# Nanobody variants against ribonuclease H

Target, ribonuclease H: MSPEHPEGDYAYTDGSSLENANPNGGPGGVGVHARINGEIKEWGIGYHKTTNNRMEIRAVIFILEQFEEPTKITVFTDSQYTIDAITKWIHGWKRNNWITGAGLPVKNKDLFEKLDALMKLHDVTLSKVKGHSGIPGNEAADKLAGDAARAPTMDDEGFIPPSQQPKPPPGYTPWWKQRKK

Starting nanobody, numbered sequentially along the chain: QVQLVESGGGLVQAGGSLRLSCAASGFTFSTYLMAWFRRAPGKEREFVAAIIGNGDTTFYTDSVKGRFTISRDHAKNTVSLQMNSLRPEDTAVYYCARLDPEAPDLTEEDVDYWGQGTRVTVSA

Here is the predicted structure of the unmutated complex.
């Protein structure tokens, strides 16, 4: 039995990266398969140097940016990282001035600030879909992202290569040690 | 599938040493934060030590600093806890844990996979 599509507007989003393990990043792509006002629309956007996680976040940002007015939409992603970040971790990040529990600057803060603003502007239901699950919209988004990654056209503004991420300051005490129950 | 399998627990006299090991499989080991937690009888599970992804940056709860050493072997996908100068209050079930390094809190609520635990008993 196939999952029910939601009523109204929806989007399946996916991010792809061709060189996930590369410490300097590599080509990636955003894929979106959406139904907007009853019509299917699809996008693929390729980026020269990026990461899989950035493409996953940018895919959600991209579909939300296509609306000029506050809109109700269901957005599907297979990125638990994106879901955890925007629905759970962001609250702790904001309290701790965008520093992780390990004392590092939050990766992709630039994109999460943008996504947070869009999530507040629109009435978004962000739902998990299992990757490679046979759901047609998800498979379409996956193909669009992969195809786009093989033909990059954009620079990923704000990208910091994984090899250049900062380290914790010497003597950093994890803030969780300071919390009282 | 993700698996974390602890070994090395046992009974030891106070002042003694044990080395715990955690074999990790089913994920890209180098990209996660790995940690040890413990649960003493009648108590909540508490953080013991952590080691961050690609670096050798380590964190310890205050009661184990200078006595315990966490390390990882990327070739073998293992994380280890060398426990020296053991005390009866170190008696607990010790758990290997995996956390996303981006998590804000480094608490048990942010652990996404737990090992089965290995029992350490320190006799007076």

Every structure and binding outcome here comes from computational prediction, not from measurement.

## 1. Thr57Met, Ala103Ser and Pro104Tyr

Together, Thr57Met, Ala103Ser and Pro104Tyr are predicted to impair binding relative to the starting design, which remains the parent. In the parent's CDR3, Ala103 and Pro104 rest against target Trp89 and form backbone hydrogen bonds with target Gly101, while Thr57 in CDR2 only grazes target Pro168. The variant cannot be placed reliably on the target, and this design alone does not show which mutation is responsible.

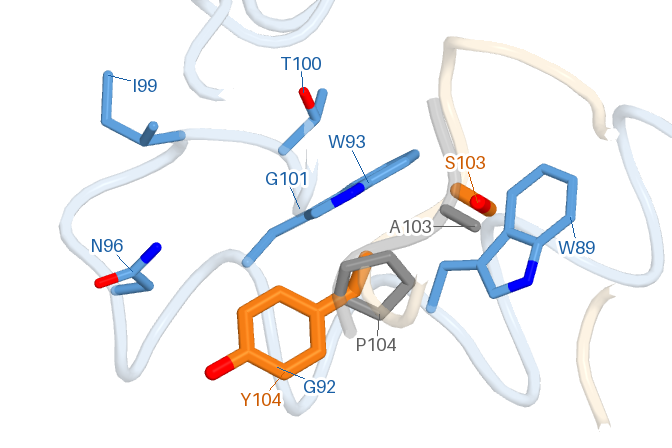
Pro104Tyr and Ala103Ser near target Trp89, Gly92, Trp93 and Gly101, with old side chains gray, new ones orange and target residues blue. Throughout, dashed lines are the polar contacts of just the one model drawn; the text follows the consensus of the predictions, so the two can differ.

## 2. Ala103Ser

Ala103Ser alone gives a binder predicted to be looser than the parent. Again no dependable pose emerges, so this mutation is enough to unsettle the modelled complex. The alanine's methyl group lies against target Trp89, and a polar hydroxyl probably suits that aromatic surface poorly.

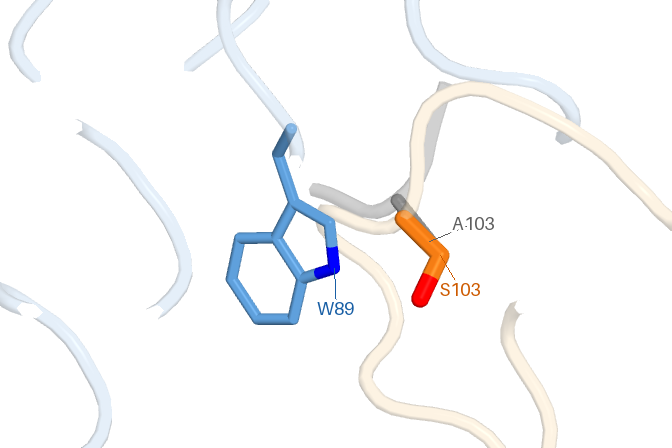
Ala103Ser beside target Trp89.

## 3. Ile52Met

With Ile52Met, the binder is expected to bind about as tightly as the parent. The CDR2 isoleucine only brushes target Ala102, whereas the longer methionine settles against target Ala102 and Leu104. The added contact brings no evident benefit, perhaps because ordering a flexible side chain has a cost, and Ile52 stays.

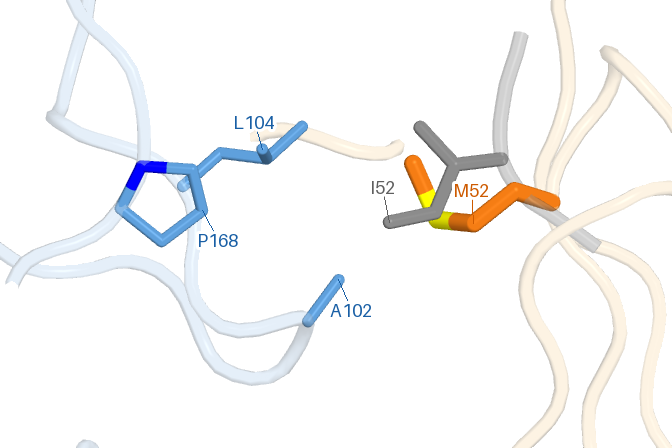
Ile52Met with target Ala102, Leu104 and Pro168.

## 4. Asp105Glu

Relative to the parent, Asp105Glu makes the predicted interaction neither stronger nor weaker. Either acid at this CDR3 position forms salt bridges with target Arg95 and Arg179 and leans on target Trp175, so the extra methylene appears to be tolerated. Binder Glu102 loses its packing against target Trp89, with no clear net cost. Asp105 is retained.

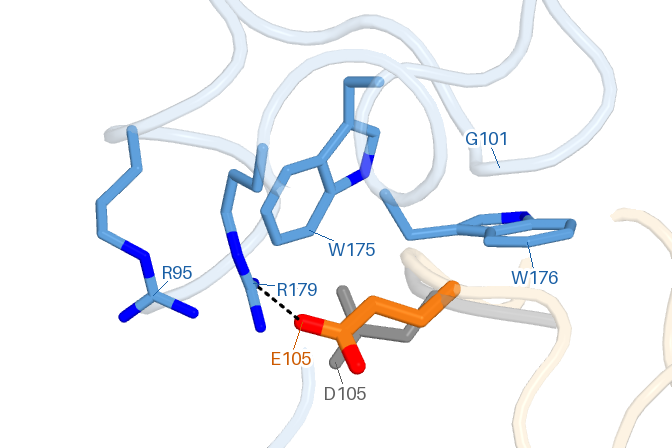
Asp105Glu with target Arg95, Trp175 and Arg179.

## 5. Leu33Ile, Ile52Leu and Pro104Ala

When introduced into this binder, Leu33Ile, Ile52Leu and Pro104Ala impair predicted binding, and none is kept. In the parent, Leu33 in CDR1 and Ile52 in CDR2 barely reach target Ala102, while Pro104 sits on target Trp89 and Gly92 and hydrogen-bonds through its backbone to target Gly101 and Trp175. Losing the proline is the likeliest cause, but the mutations are not separated and the variant has no trustworthy pose to inspect.

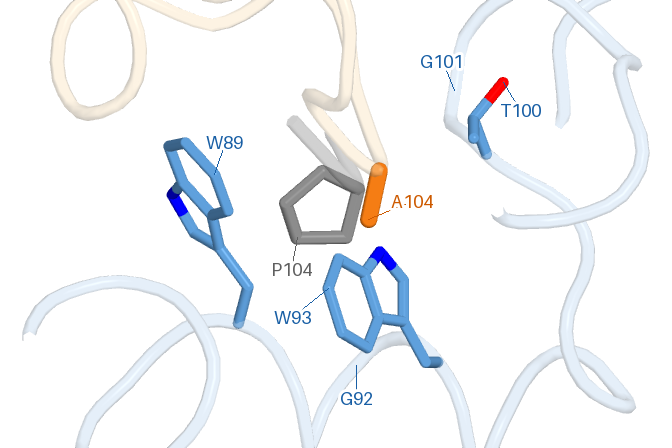
Pro104Ala laid onto the parent's pose, with target Trp89, Gly92, Trp93 and Gly101.

## 6. Asp110Tyr

Carrying Asp110Tyr, the binder is predicted to bind better than the parent. The CDR3 aspartate hardly meets target Trp89, but the tyrosine packs against both target Lys88 and Trp89. Its ring plausibly covers the indole and the lysine's aliphatic stem as a short acid cannot.

Nearby, the backbone of binder Glu109 gains a hydrogen bond to target Lys88, while binder Asp105 loses its salt bridge to target Arg95. This design becomes the parent.

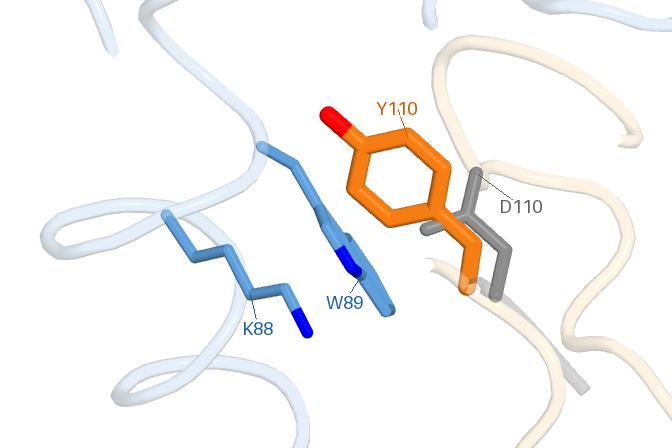
Asp110Tyr with target Lys88 and Trp89.

## 7. Phe59Tyr, Asp100Pro and Leu106Phe

The combination of Phe59Tyr, Asp100Pro and Leu106Phe improves predicted binding. In CDR2, residue 59 keeps its contact with target Pro174 and trades target Ala102 for Trp176. In CDR3, Pro100 still meets target Trp89, and Phe106 lies against target Gly101 and Trp176 as the leucine does. Binder Glu102 picks up target Tyr81 but loses its packing and hydrogen bond with target Lys107.

More aromatic surface around target Trp176 could explain the gain, though no single mutation can be credited. All three pass into the new parent.

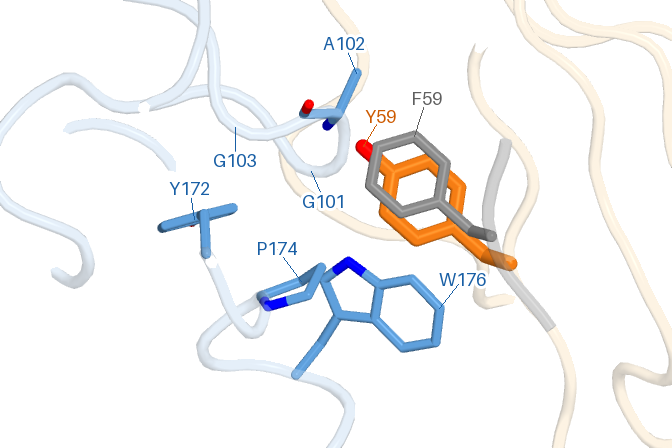
Phe59Tyr with target Ala102, Pro174 and Trp176.

## 8. Tyr110Leu

Tyr110Leu gives a binder predicted to be far looser than the parent. Leucine only skims target Lys88 and Trp89, and binder Pro104 loses its backbone hydrogen bond to target Gly101. Since both aspartate and leucine fall short of tyrosine, the position seems to need the reach and flat face of a ring, beyond simple hydrophobicity. Tyr110 stays.

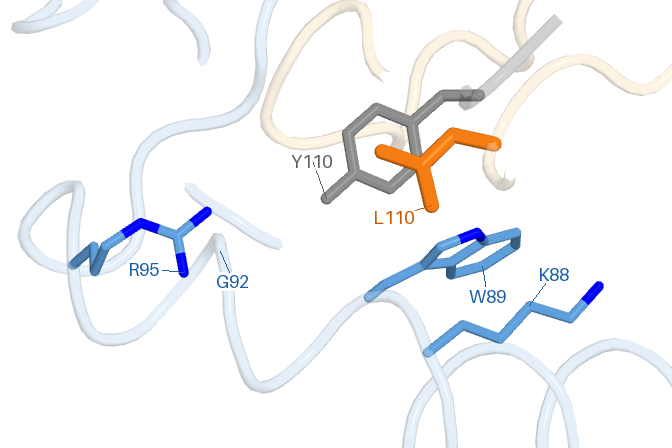
Tyr110Leu with target Lys88, Trp89, Gly92 and Arg95.

## 9. Pro104Val

With Pro104Val, the binder is expected to bind much less tightly. The parent's proline nestles among target Trp89, Gly92 and Trp93, with its backbone bonded to target Gly101. With valine the pose shifts, and the residue lies against target Gly92, Asn96 and Thr100 without that bond.

New contacts appear, including a salt bridge from binder Glu109 to target Arg95, but binder Glu102 leaves target Tyr81 and Trp89, and binder Ile52 leaves target Ala102. The gains apparently cannot replace the proline's fit, and the parent stands.

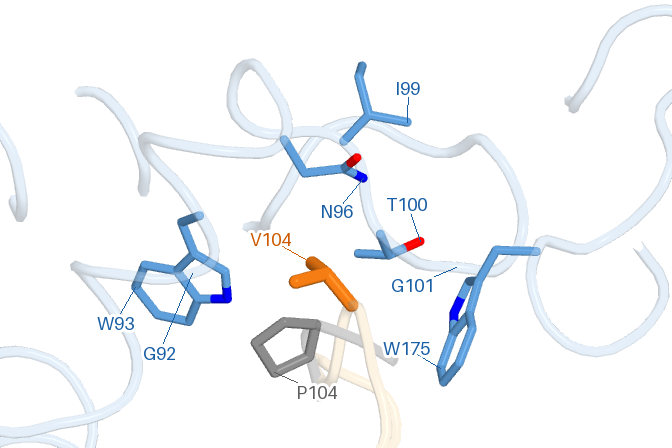
Pro104Val with target Gly92, Trp93, Asn96 and Thr100.

## 10. Pro104Thr

Relative to the parent, Pro104Thr makes the predicted interaction far weaker and is dropped. No reliable pose is found. Threonine is branched like valine and also polar, so it may both disturb the turn that proline sets and sit poorly beside target Trp89 and Trp93.

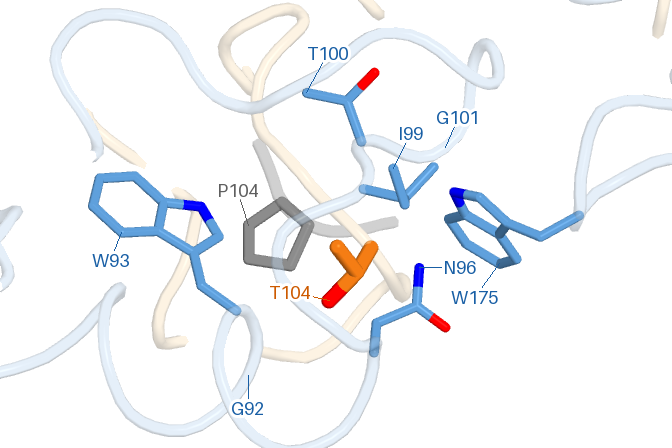
Pro104Thr with target Gly92, Trp93, Gly101 and Trp175.

## 11. Ala103Val

When introduced into this binder, Ala103Val improves predicted binding. In the current parent, Ala103 makes its backbone hydrogen bond to target Gly101 but no longer packs against target Trp89. Valine keeps the bond and reaches the indole. Set beside the serine result, this suggests that the site rewards modest nonpolar bulk. This design becomes the parent.

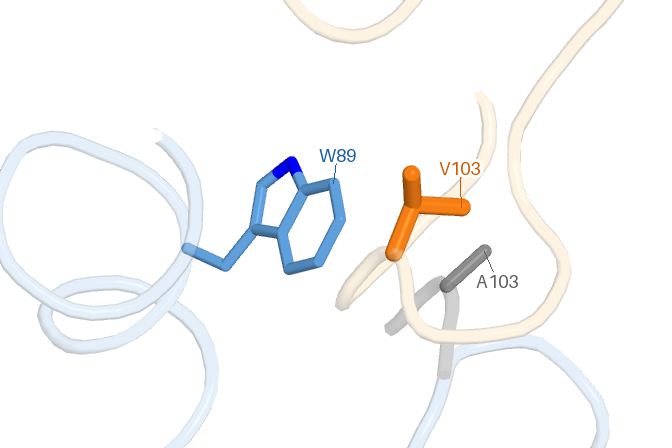
Ala103Val beside target Trp89.

## 12. Pro100Asp

Carrying Pro100Asp, a return to the starting residue, the binder is predicted to bind better than the parent and replaces it. Both residues touch target Trp89, and the difference shows at binder Glu102, which leaves target Tyr81, packs against target Lys107 again and hydrogen-bonds to its backbone.

Aspartate may permit a loop shape that proline restricts. The gain in design 7 therefore probably comes from Phe59Tyr, Leu106Phe or both.

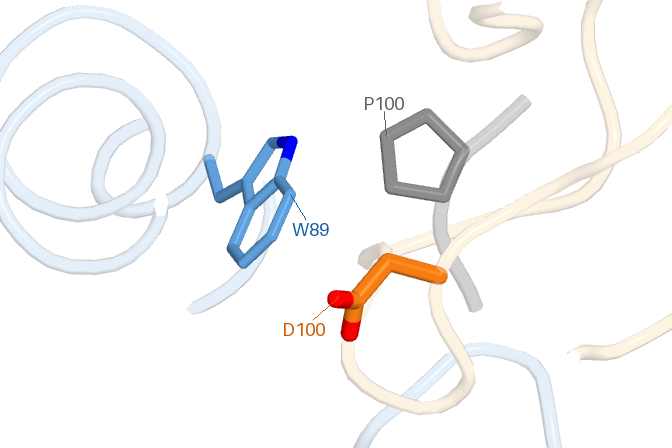
Pro100Asp beside target Trp89.

## 13. Pro104Glu

Pro104Glu is predicted to impair binding severely and is not carried forward. The parent's proline contacts target Trp89, Gly92 and Trp93, with backbone hydrogen bonds to target Gly101 and Trp175. The variant's placement is uncertain, but burying a flexible, charged side chain in this largely nonpolar site is likely to be costly.

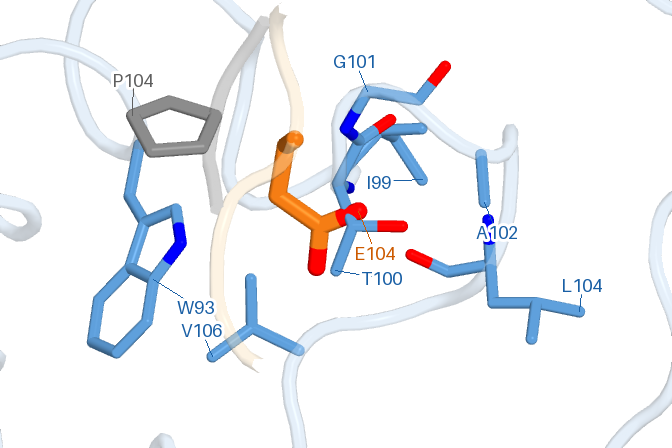
Pro104Glu laid onto the parent's pose, with target Trp93, Ile99, Gly101 and Val106.

## 14. Pro101Tyr

Pro101Tyr gives a binder predicted to be looser than the parent. This CDR3 proline only grazes target Thr100, and tyrosine adds just a glancing contact with target Ala102, while binder Phe106 loses its packing against that alanine. The direct contacts explain little. Pro101, which is kept, may matter mainly by shaping the loop.

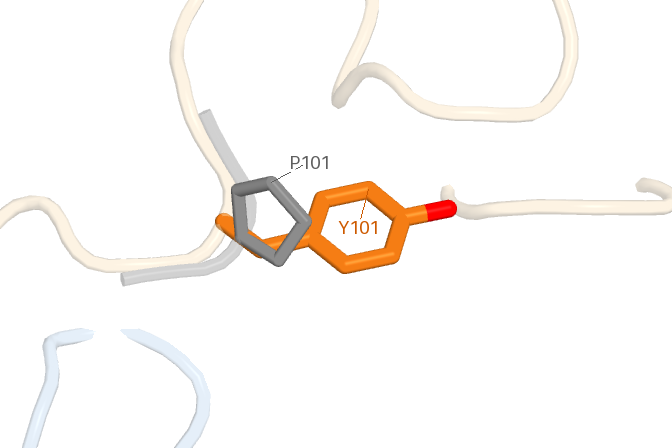
Pro101Tyr, with no target residue close enough to be drawn.

## 15. Pro104Tyr

With Pro104Tyr alone, the binder is expected to bind much less tightly, so the parent is unchanged. The proline's fit against target Trp89, Gly92 and Trp93 gives way to a complex that cannot be modelled with confidence. Tyrosine is probably too large, but smaller replacements also fare badly, which points to a need for proline's particular shape and backbone constraint.

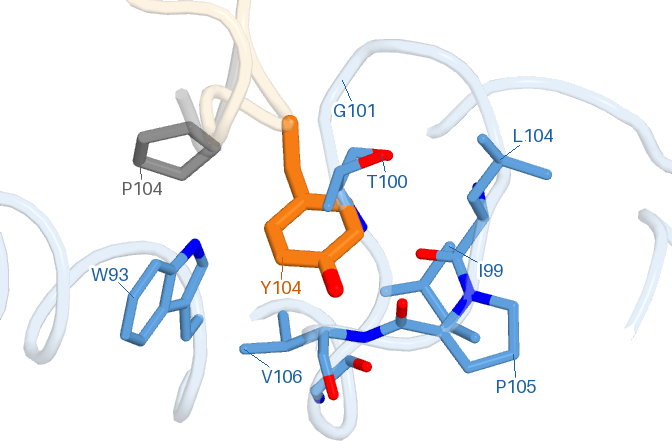
Pro104Tyr laid onto the parent's pose, with target Trp93, Trp98, Ile99 and Gly101.

## The best design and what the target favors

Design 12 ranks best overall and is predicted to bind far better than the start, with a confidently modelled interface. It carries Phe59Tyr, Ala103Val, Leu106Phe and Asp110Tyr.

Final sequence: QVQLVESGGGLVQAGGSLRLSCAASGFTFSTYLMAWFRRAPGKEREFVAAIIGNGDTTYYTDSVKGRFTISRDHAKNTVSLQMNSLRPEDTAVYYCARLDPEVPDFTEEYVDYWGQGTRVTVSA

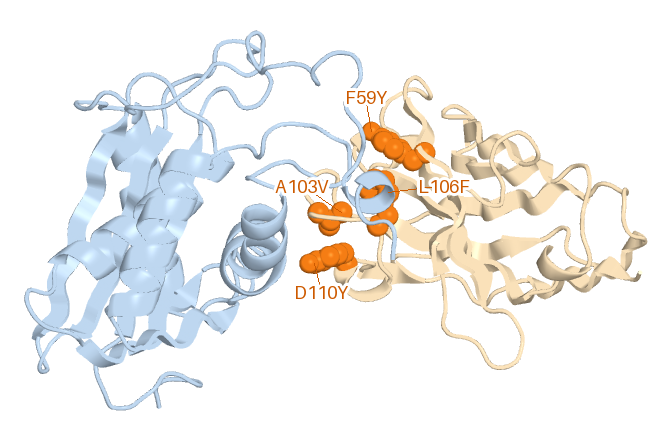
The whole final complex, with the target pale blue, the binder pale orange and side chains that differ from the start as orange spheres.

The predictions favor a CDR3 that gathers around target Trp89 and pairs its backbone with target Gly101. In the binder, that means proline at 104, a compact nonpolar side chain such as valine at 103, and an aromatic ring at 110 spanning target Lys88 and Trp89. Binder Asp100 and Pro101 appear to support the loop, with Glu102 reaching target Lys107. Binder Tyr59 and Phe106 both meet target Trp176, although their separate contributions are unknown.

Methionine at binder position 52 and glutamate at 105 make little predicted difference. The changes to avoid are serine at 103, leucine or aspartate at 110, proline at 100, tyrosine at 101 and, above all, replacement of Pro104.